# Recognizing an arginine-rich surface on L-ornithine N(alpha)-acyltransferase

A surface that mixes arginines with nonpolar side chains poses a double problem. Its hydrophobic parts invite burial, while its charged groups need water or a polar partner to replace it. Such a site on L-ornithine N(alpha)-acyltransferase from Pseudomonadota is the target here for a 79-residue helical minibinder. All structures and binding effects are computed predictions, with no experimental measurement behind them.

Target sequence: MLTLRRGRYHARLACGSADLDRALALRARGFGRAAGVSDRDRFDAICHHILIEQVATGDLVGCFRLLPIPSGAAVGDSYAAQHYDLRALGLRSGPMLELGRFCIAPGHRDPDILRLAWGAITALVDADGVEFLFGCSSFAGQEPSRYADALGLLHGRHLAPARLAPRVRAPDVVTLRPRPGAPPPDPRRALQQMPPLLRTYLAMGGWVSDHAVIDRDLGTLHVFTGLEISAIPAARARALRNVVTGRQPARDGSAPASARSAPADAAPR

Starting binder: MKKKKKRKERLAKILKILEENDDITEDTIYKLGNIKGITLDDIFDVYEYLIEKKGFSEEEAYEILLRALFYKLFGEDDD

The predicted pose of the binder on its target:
Amino acid sequence: MLTLRRGRYHARLACGSADLDRALALRARGFGRAAGVSDRDRFDAICHHILIEQVATGDLVGCFRLLPIPSGAAVGDSYAAQHYDLRALGLRSGPMLELGRFCIAPGHRDPDILRLAWGAITALVDADGVEFLFGCSSFAGQEPSRYADALGLLHGRHLAPARLAPRVRAPDVVTLRPRPGAPPPDPRRALQQMPPLLRTYLAMGGWVSDHAVIDRDLGTLHVFTGLEISAIPAARARALRNVVTGRQPARDGSAPASARSAPADAAPR
Amino acid sequence: MKKKKKRKERLAKILKILEENDDITEDTIYKLGNIKGITLDDIFDVYEYLIEKKGFSEEEAYEILLRALFYKLFGEDDD
């Protein structure tokens, strides 16, 4: 169904177990899993999986997954809800979408890969009438001191509005608030320290939790990142829609029901 | 040599855009972000120029920096 193109690459929905196995192999490398250890988790079965492939070779150069959340009432079923108390989002009535497991293959630095990923996300946001995009934004490693300028800048300029702020849930957290007497964050170092995905969220008007989670299983530090789709100015929304070409989902009379609820199943793990 | 020449060309384009526009509009920011080969360091040089030479507050300049970062990635002329 979804088939989008940018430059030398195309994005498509994964189909069948072979496609998912390719994504899992890339994720295992990208998240530093030990040899033979899969990155599969219980959310994979209920996500859309997007593959980004080089057109000429068929090589997988990127992947990510998208978990539809029908409304704030179901936000507790998200991956991020394992790490963050998201009850402040509970009164949102519109569809939400969780972006996770974003990976680019090692040695691939072409900005068209990230552009295509965001083009695909935009197409699915449009098709499903998504009102809120969110996910965990990961820094490599677990040492907060490596990212002091980034964390300080996030605290000073990019915190969630109080009414939407995630609260602490995970046991290993670090406040973004600078120590008393700490020097102001250097904006140049701060932006250089940030993952490109997080910078993109911020450039669209996204915001973050007031704390980071140390994820010892994945060896990362992450923040919750949220983006209200209506907060994206019209000119920028048009630019996002224009980065790709190809077949996109239908938007009118056949729009999916906004009341798709997440299952009430017990969480594995 | 090529790298140094291309950087000089980008800096000249940045300065021309900034000198020609007393008001920094969304169109101005779009033009800055769409300079071919523009880097994060170039955009940060814009940030510093706005503060030091145009009298912008840090908050105003940071807002422009974020907009320029958006157009660096998602602007029209990326070939």

The binder approaches mainly with helix 3, which faces the target around R188, and helix 4, which runs from target R157 past A203 and R236 to R115. Each trial applies mutations to the working design, the best so far, and is judged against it. Mutations always refer to the binder.

## Trial 1: Y47H and K72Q

Together, Y47H and K72Q are computed to be neutral. On helix 3, histidine rests against target P187 as tyrosine did. On helix 4, residue 72 keeps its hydrogen bond to target R115, which uses the backbone and so need not depend on the side chain.

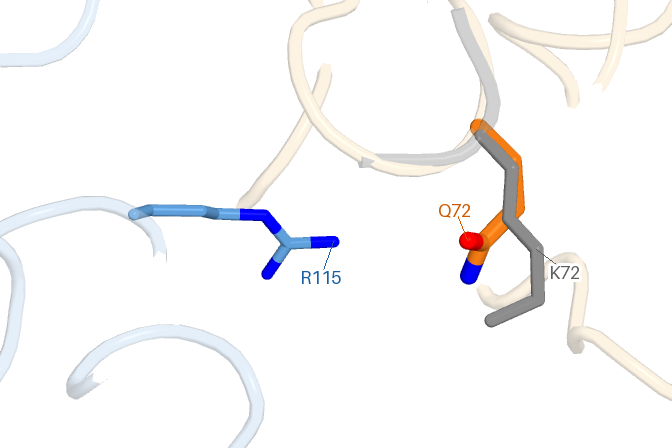
K72Q beside target R115, with the old side chain in gray, the new one in orange and target residues in blue. These views use one predicted model apiece and draw its polar contacts as dashes; some don't hold up in repeat predictions, and the text doesn't count them.

## Trial 2: Y62I and F70Y

Y62I with F70Y leaves predicted binding about the same. Isoleucine 62 gives up the hydrogen bond to target H158 but still meets L153 and R157 and adds P187. Tyrosine 70 stays against target A203 and M204, trading A239 and L240 for T200 and a hydrogen bond to the R236 backbone. Gains and losses may cancel.

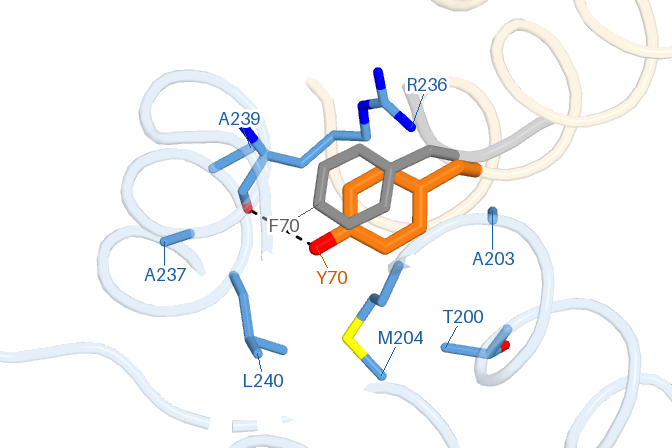
F70Y among target T200, A203, M204, R236, A239 and L240.

## Trial 3: D41S and E59Q

The computed effect of D41S and E59Q is negligible. On helix 3, serine replaces a salt bridge to target R188 and a hydrogen bond to Q192 with a hydrogen bond to R188. On helix 4, glutamine 59 hydrogen-bonds to target R157, which glutamate only grazed. Neutral polar groups seem adequate at both positions.

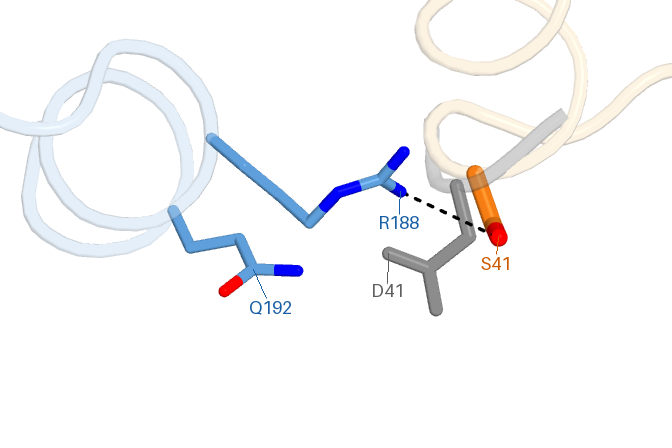
D41S near target R188 and Q192.

## Trial 4: E26D and F44Y

Combining E26D and F44Y makes little computed difference. The shorter acid on helix 2 loses its salt bridge to target R236, and tyrosine on helix 3 keeps target P187 and R188 but leaves L191. A new salt bridge between binder D77 and target R115 may compensate.

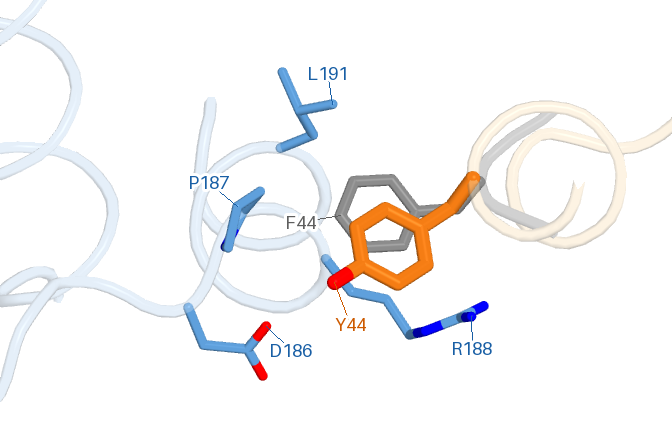
F44Y beside target P187, R188 and L191.

## Trial 5: L40M, Y71H and L73R

The set L40M, Y71H and L73R is computed to be unfavorable. Methionine 40 loses what was only a marginal contact, and histidine 71 no longer lies against target R236. Leucine 73 touched target L114 and R115 and made a backbone hydrogen bond to R115, whereas arginine merely brushes P111. Binder K72 loses its bond to R115 too. A positive charge near R115 plausibly disturbs this end of helix 4, though it is not tested alone.

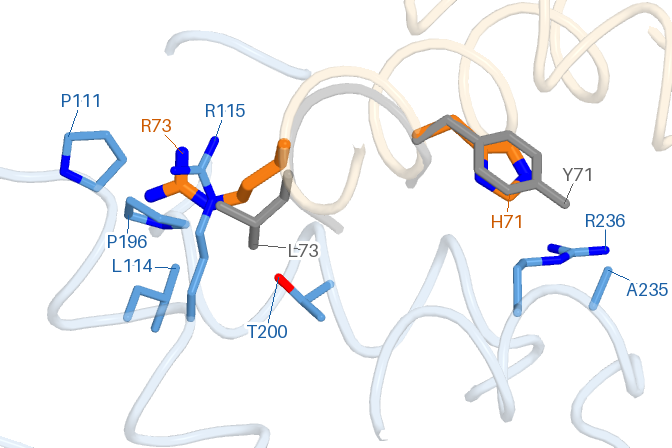
L73R and Y71H with target P111, L114, R115 and R236.

## Trial 6: E26W, E59Q and Y71E

E26W, E59Q and Y71E also give an unfavorable prediction. Glutamine 59 again bonds to target R157, but tryptophan 26 and glutamate 71 find no lasting partner, so target R236 loses both a salt bridge and an aromatic neighbor. Since E59Q and the loss of that bridge were each tolerated earlier, suspicion falls on removing Y71 or on the combination.

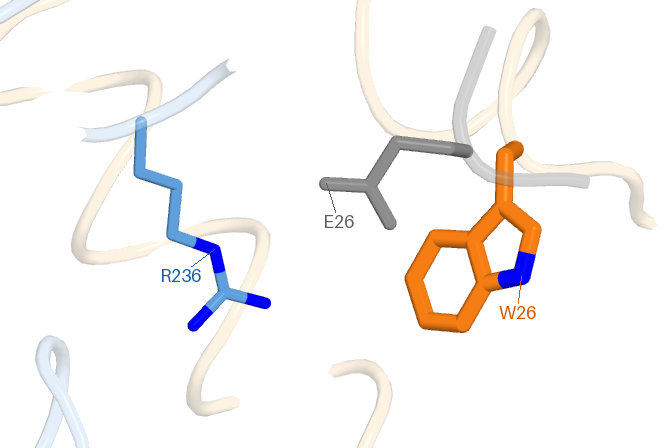
E26W and target R236.

## Trial 7: A12K, L73Q and D78L

With A12K, L73Q and D78L, the computed outcome is essentially unchanged. Position 12 in helix 1 and position 78 in the tail stay clear of the target. Glutamine 73 preserves the contact with target L114 and the backbone bond to R115, so leucine appears dispensable here. The working design is still the starting sequence.

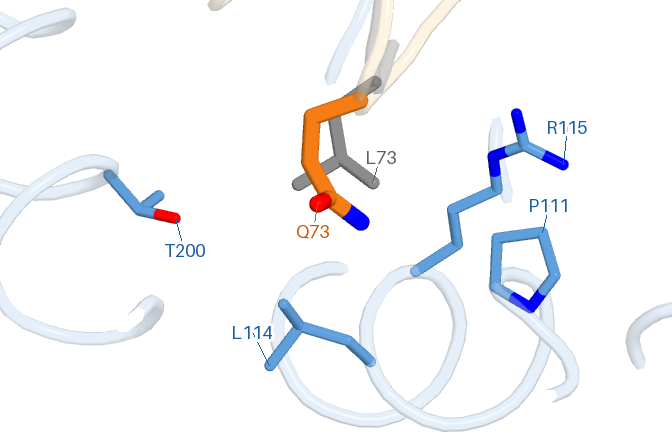
L73Q among target P111, L114, R115 and T200.

## Trial 8: L73Q and G75A

Pairing L73Q with G75A is computed to be favorable, and both mutations enter the working design. Glutamine 73 keeps only the backbone bond to target R115, while residue 75, previously unengaged just beyond helix 4, forms a backbone hydrogen bond to target R6. Binder L66 gains target L202 and A203, and F74 gains R115, although D45 and E48 lose their salt bridges to R188.

Alanine restricts a backbone more than glycine does and may steady the end of the helix. Comparison with trial 7 points toward G75A, but the other mutations there prevent a clean assignment.

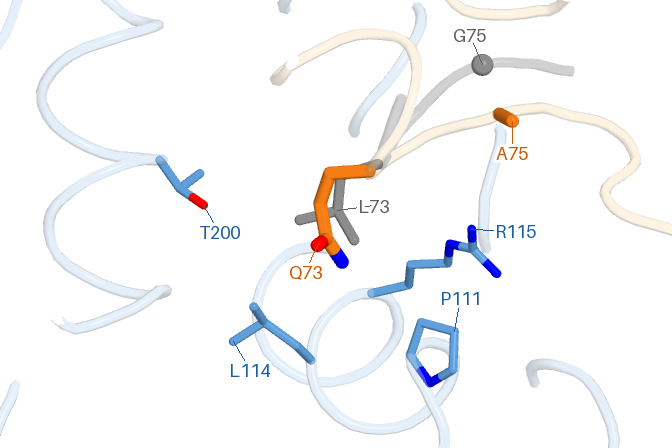
L73Q and G75A with target P111, L114, R115 and T200.

## Trial 9: F44H, F70M and Q73M

For F44H, F70M and Q73M, the computed effect is unfavorable. Histidine 44 exchanges target L191 for P187. Methionine 70 holds A203 and R236 but loses T200, M204 and L240, suggesting that a flexible chain fills this hollow less well than a broad ring. Methionine 73 adds contacts with target L114 and T200, evidently without making up the difference.

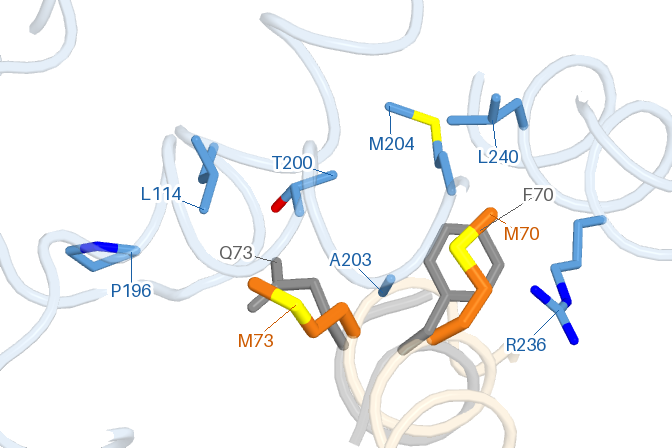
F70M and Q73M near target L114, T200, A203, M204, R236 and L240.

## Trial 10: E59D, K72R and F74D

E59D, K72R and F74D are computed to be strongly unfavorable. Phenylalanine 74, at the end of helix 4, nestled among target R115, W118, T200, L240 and V243. Aspartate only skims P111 and R115, the binder shifts, and the bond from A75 to target R6 disappears. Aspartate 59 gains a salt bridge to target R157, while arginine 72 makes a backbone bond to R115 but brings its charge near R199. The likeliest cause is the vacated hydrophobic pocket, where a carboxylate would be costly to bury.

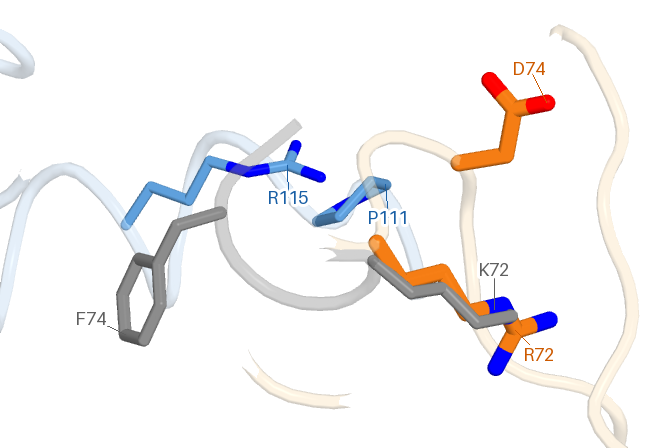
F74D and K72R near target P111 and R115, with the old binder laid onto the new pose.

## Trial 11: E58D, Y62F and F70Y

The prediction for E58D, Y62F and F70Y is unfavorable. The binder settles in a different position. Residue 58 moves from near target R157 to A235, and phenylalanine 62 leaves the L153 and H158 patch for A203, R236 and L240. Tyrosine 70 abandons that hollow for target residues H108 to P111 and L114. Trial 2 tolerated both F70Y and the loss of the hydroxyl at 62, so neither alone readily explains the move.

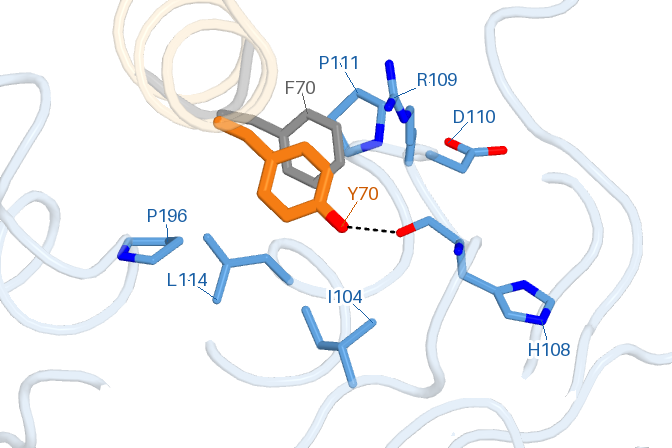
F70Y by target H108, R109, D110, P111 and L114, with the old binder laid onto the new pose.

## Trial 12: E58K, R67I and K72A

E58K, R67I and K72A, all on helix 4, are computed to be favorable and are carried forward. Arginine 67 held a positive charge close to target R236, and isoleucine keeps the contact without that repulsion. Lysine 58 reaches target P187, where glutamate only grazed R157, and alanine 72 regains the backbone bond to R115. Binder D45 recovers its salt bridge to target R188 as D41 loses its own. Removing positive charges near target arginines is a reasonable explanation, but no mutation is isolated.

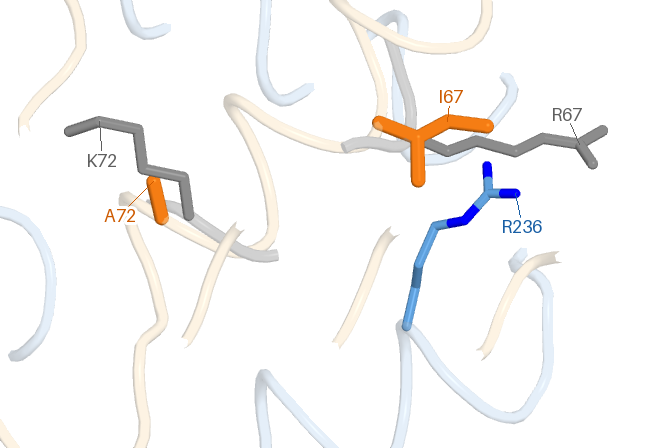
R67I and K72A, shown with target R236.

## Trial 13: F70K and F74H

Introducing F70K and F74H is computed to be highly unfavorable. Lysine 70 still touches target A203 and M204, but loses T200 and L240 and places its charge near R236. Histidine 74 retains none of phenylalanine's contacts, and the binder is displaced. Both hydrophobic pockets probably suffer from these more polar replacements.

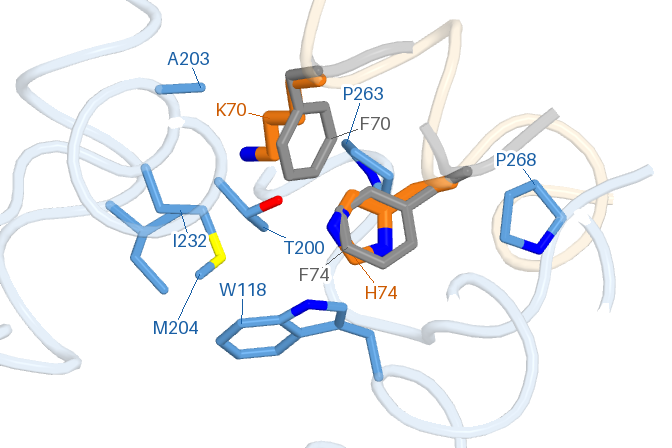
F74H and F70K with target W118, T200, A203 and M204, the old binder laid onto the new pose.

## Trial 14: F74M and D78L

F74M with D78L comes out neutral in the computation. Methionine loses target R115 and T200 but retains W118, L240 and V243, the pocket's hydrophobic lining. Leucine 78 picks up target P111, which may offset some loss. Position 74 seems to need a well-fitting nonpolar group more than aromaticity itself.

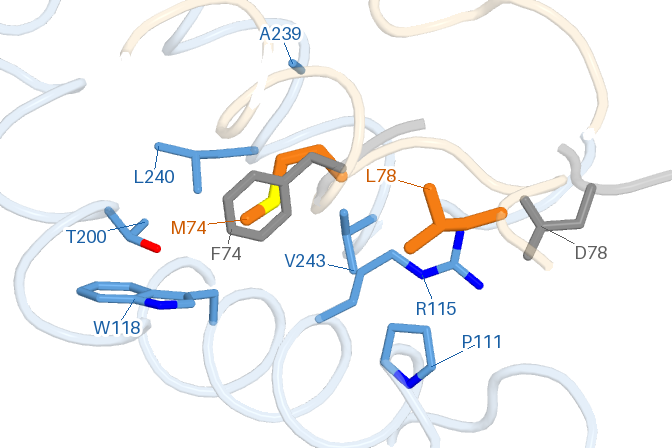
F74M and D78L with target P111, R115, W118, L240 and V243.

## Trial 15: Y62M and A75W

Computed binding changes unfavorably with Y62M and A75W. Methionine 62 keeps target L153, P187 and L191 but loses R157 and H158, including the hydrogen bond. Tryptophan 75 retains the backbone bond to target R6 and adds A239, while binder D45 and Y47 lose target R188. Because isoleucine at 62 was tolerated without the H158 bond, reduced packing or the bulk at 75 may matter more.

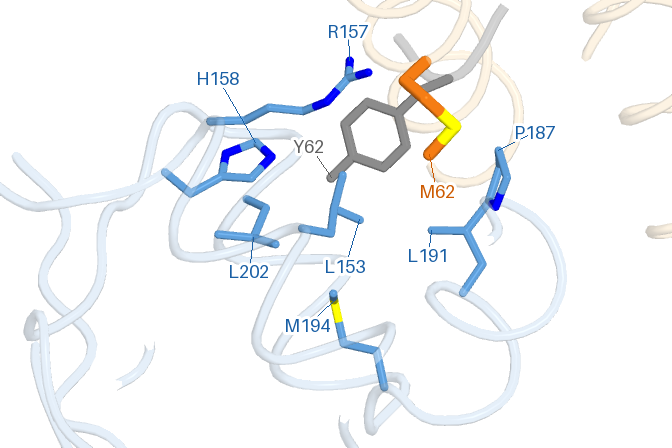
Y62M among target L153, R157, H158, P187 and L191.

## Trial 16: K58Y, F70A and Y71E

A large unfavorable effect is computed for K58Y, F70A and Y71E. Tyrosine 58 loses target P187, and alanine 70 scarcely reaches A203 and R236, leaving the hollow largely empty. Glutamate 71 gives up A239 and forms a salt bridge to R236, but binder E26 loses its own as the binder shifts. The new ion pair apparently cannot replace the lost nonpolar burial.

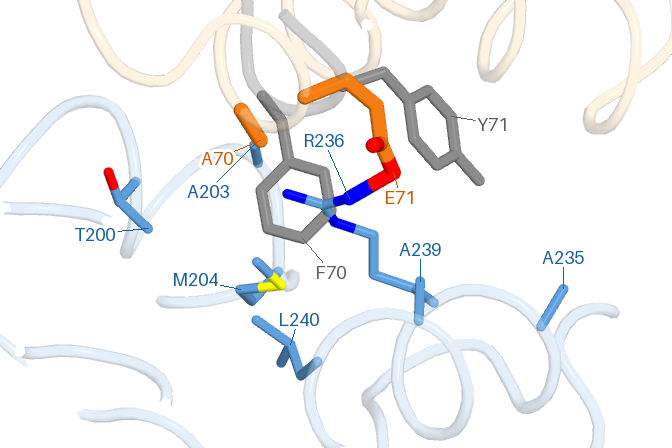
F70A and Y71E near target A203, M204, R236, A239 and L240, with the old binder for comparison.

## Trial 17: E59K, F74W and E76K

Taken together, E59K, F74W and E76K are computed to be unfavorable. Tryptophan touches target R115 and W118 but loses T200, L240 and V243, as though too large to seat fully. Lysine 59 stays against target R157, and lysine 76 in the tail lies marginally near R6 and R115. Both charge reversals face arginines and may add to the cost.

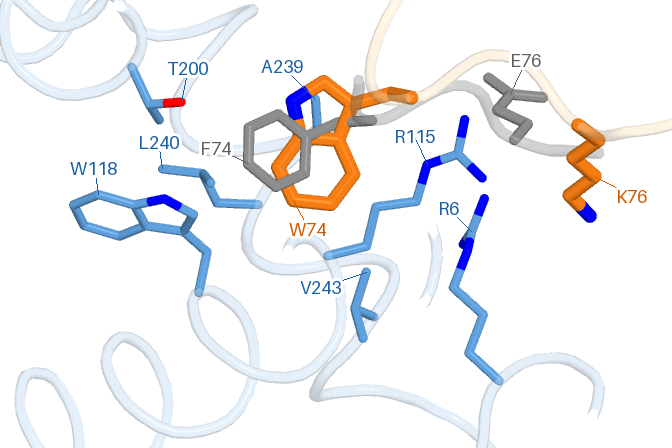
F74W and E76K with target R6, R115, W118, T200, L240 and V243.

## The final design

The best design comes from trial 12. It carries E58K, R67I, K72A, L73Q and G75A, has a confidently modelled interface, and is predicted to bind better than the start.

Final binder: MKKKKKRKERLAKILKILEENDDITEDTIYKLGNIKGITLDDIFDVYEYLIEKKGFSKEEAYEILLIALFYAQFAEDDD

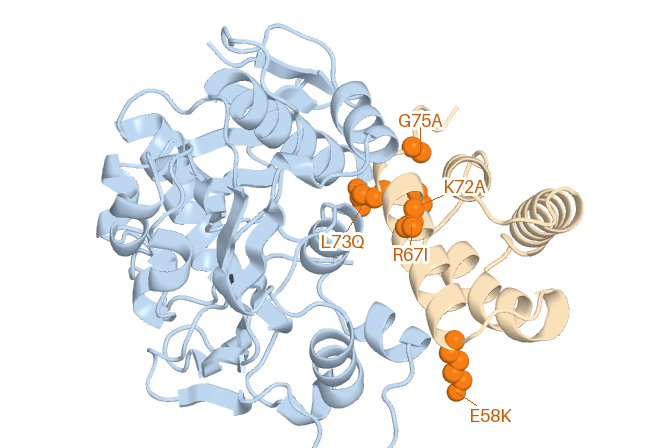
The final complex, with the target in pale blue, the binder in pale orange and side chains that differ from the start as orange spheres.

## What this target asks of a binder

The predictions favor two hydrophobic anchors on helix 4. Binder position 70 suits an aromatic ring, most reliably phenylalanine, against target A203, M204 and L240. Position 74 suits phenylalanine or methionine against target W118, L240 and V243. Every strongly unfavorable trial puts a small, polar or charged residue at one or both.

Around these anchors, the models favor bulky packing at 62, with tyrosine retained, and tyrosine at 71 against target R236. Uncharged residues suit 67, 72 and 73, and alanine suits 75, with the backbone at 72, 73 and 75 bonding to target R115 and R6. On helix 3, F44 and Y47 cover the target's P187 to L191 patch, while acids pair with R188, though individual salt bridges appear replaceable.

The predictions argue against emptying either pocket, enlarging 74 to tryptophan, or bringing positive charge close to target R115 and R236. Because every trial combines mutations, these preferences remain inferences.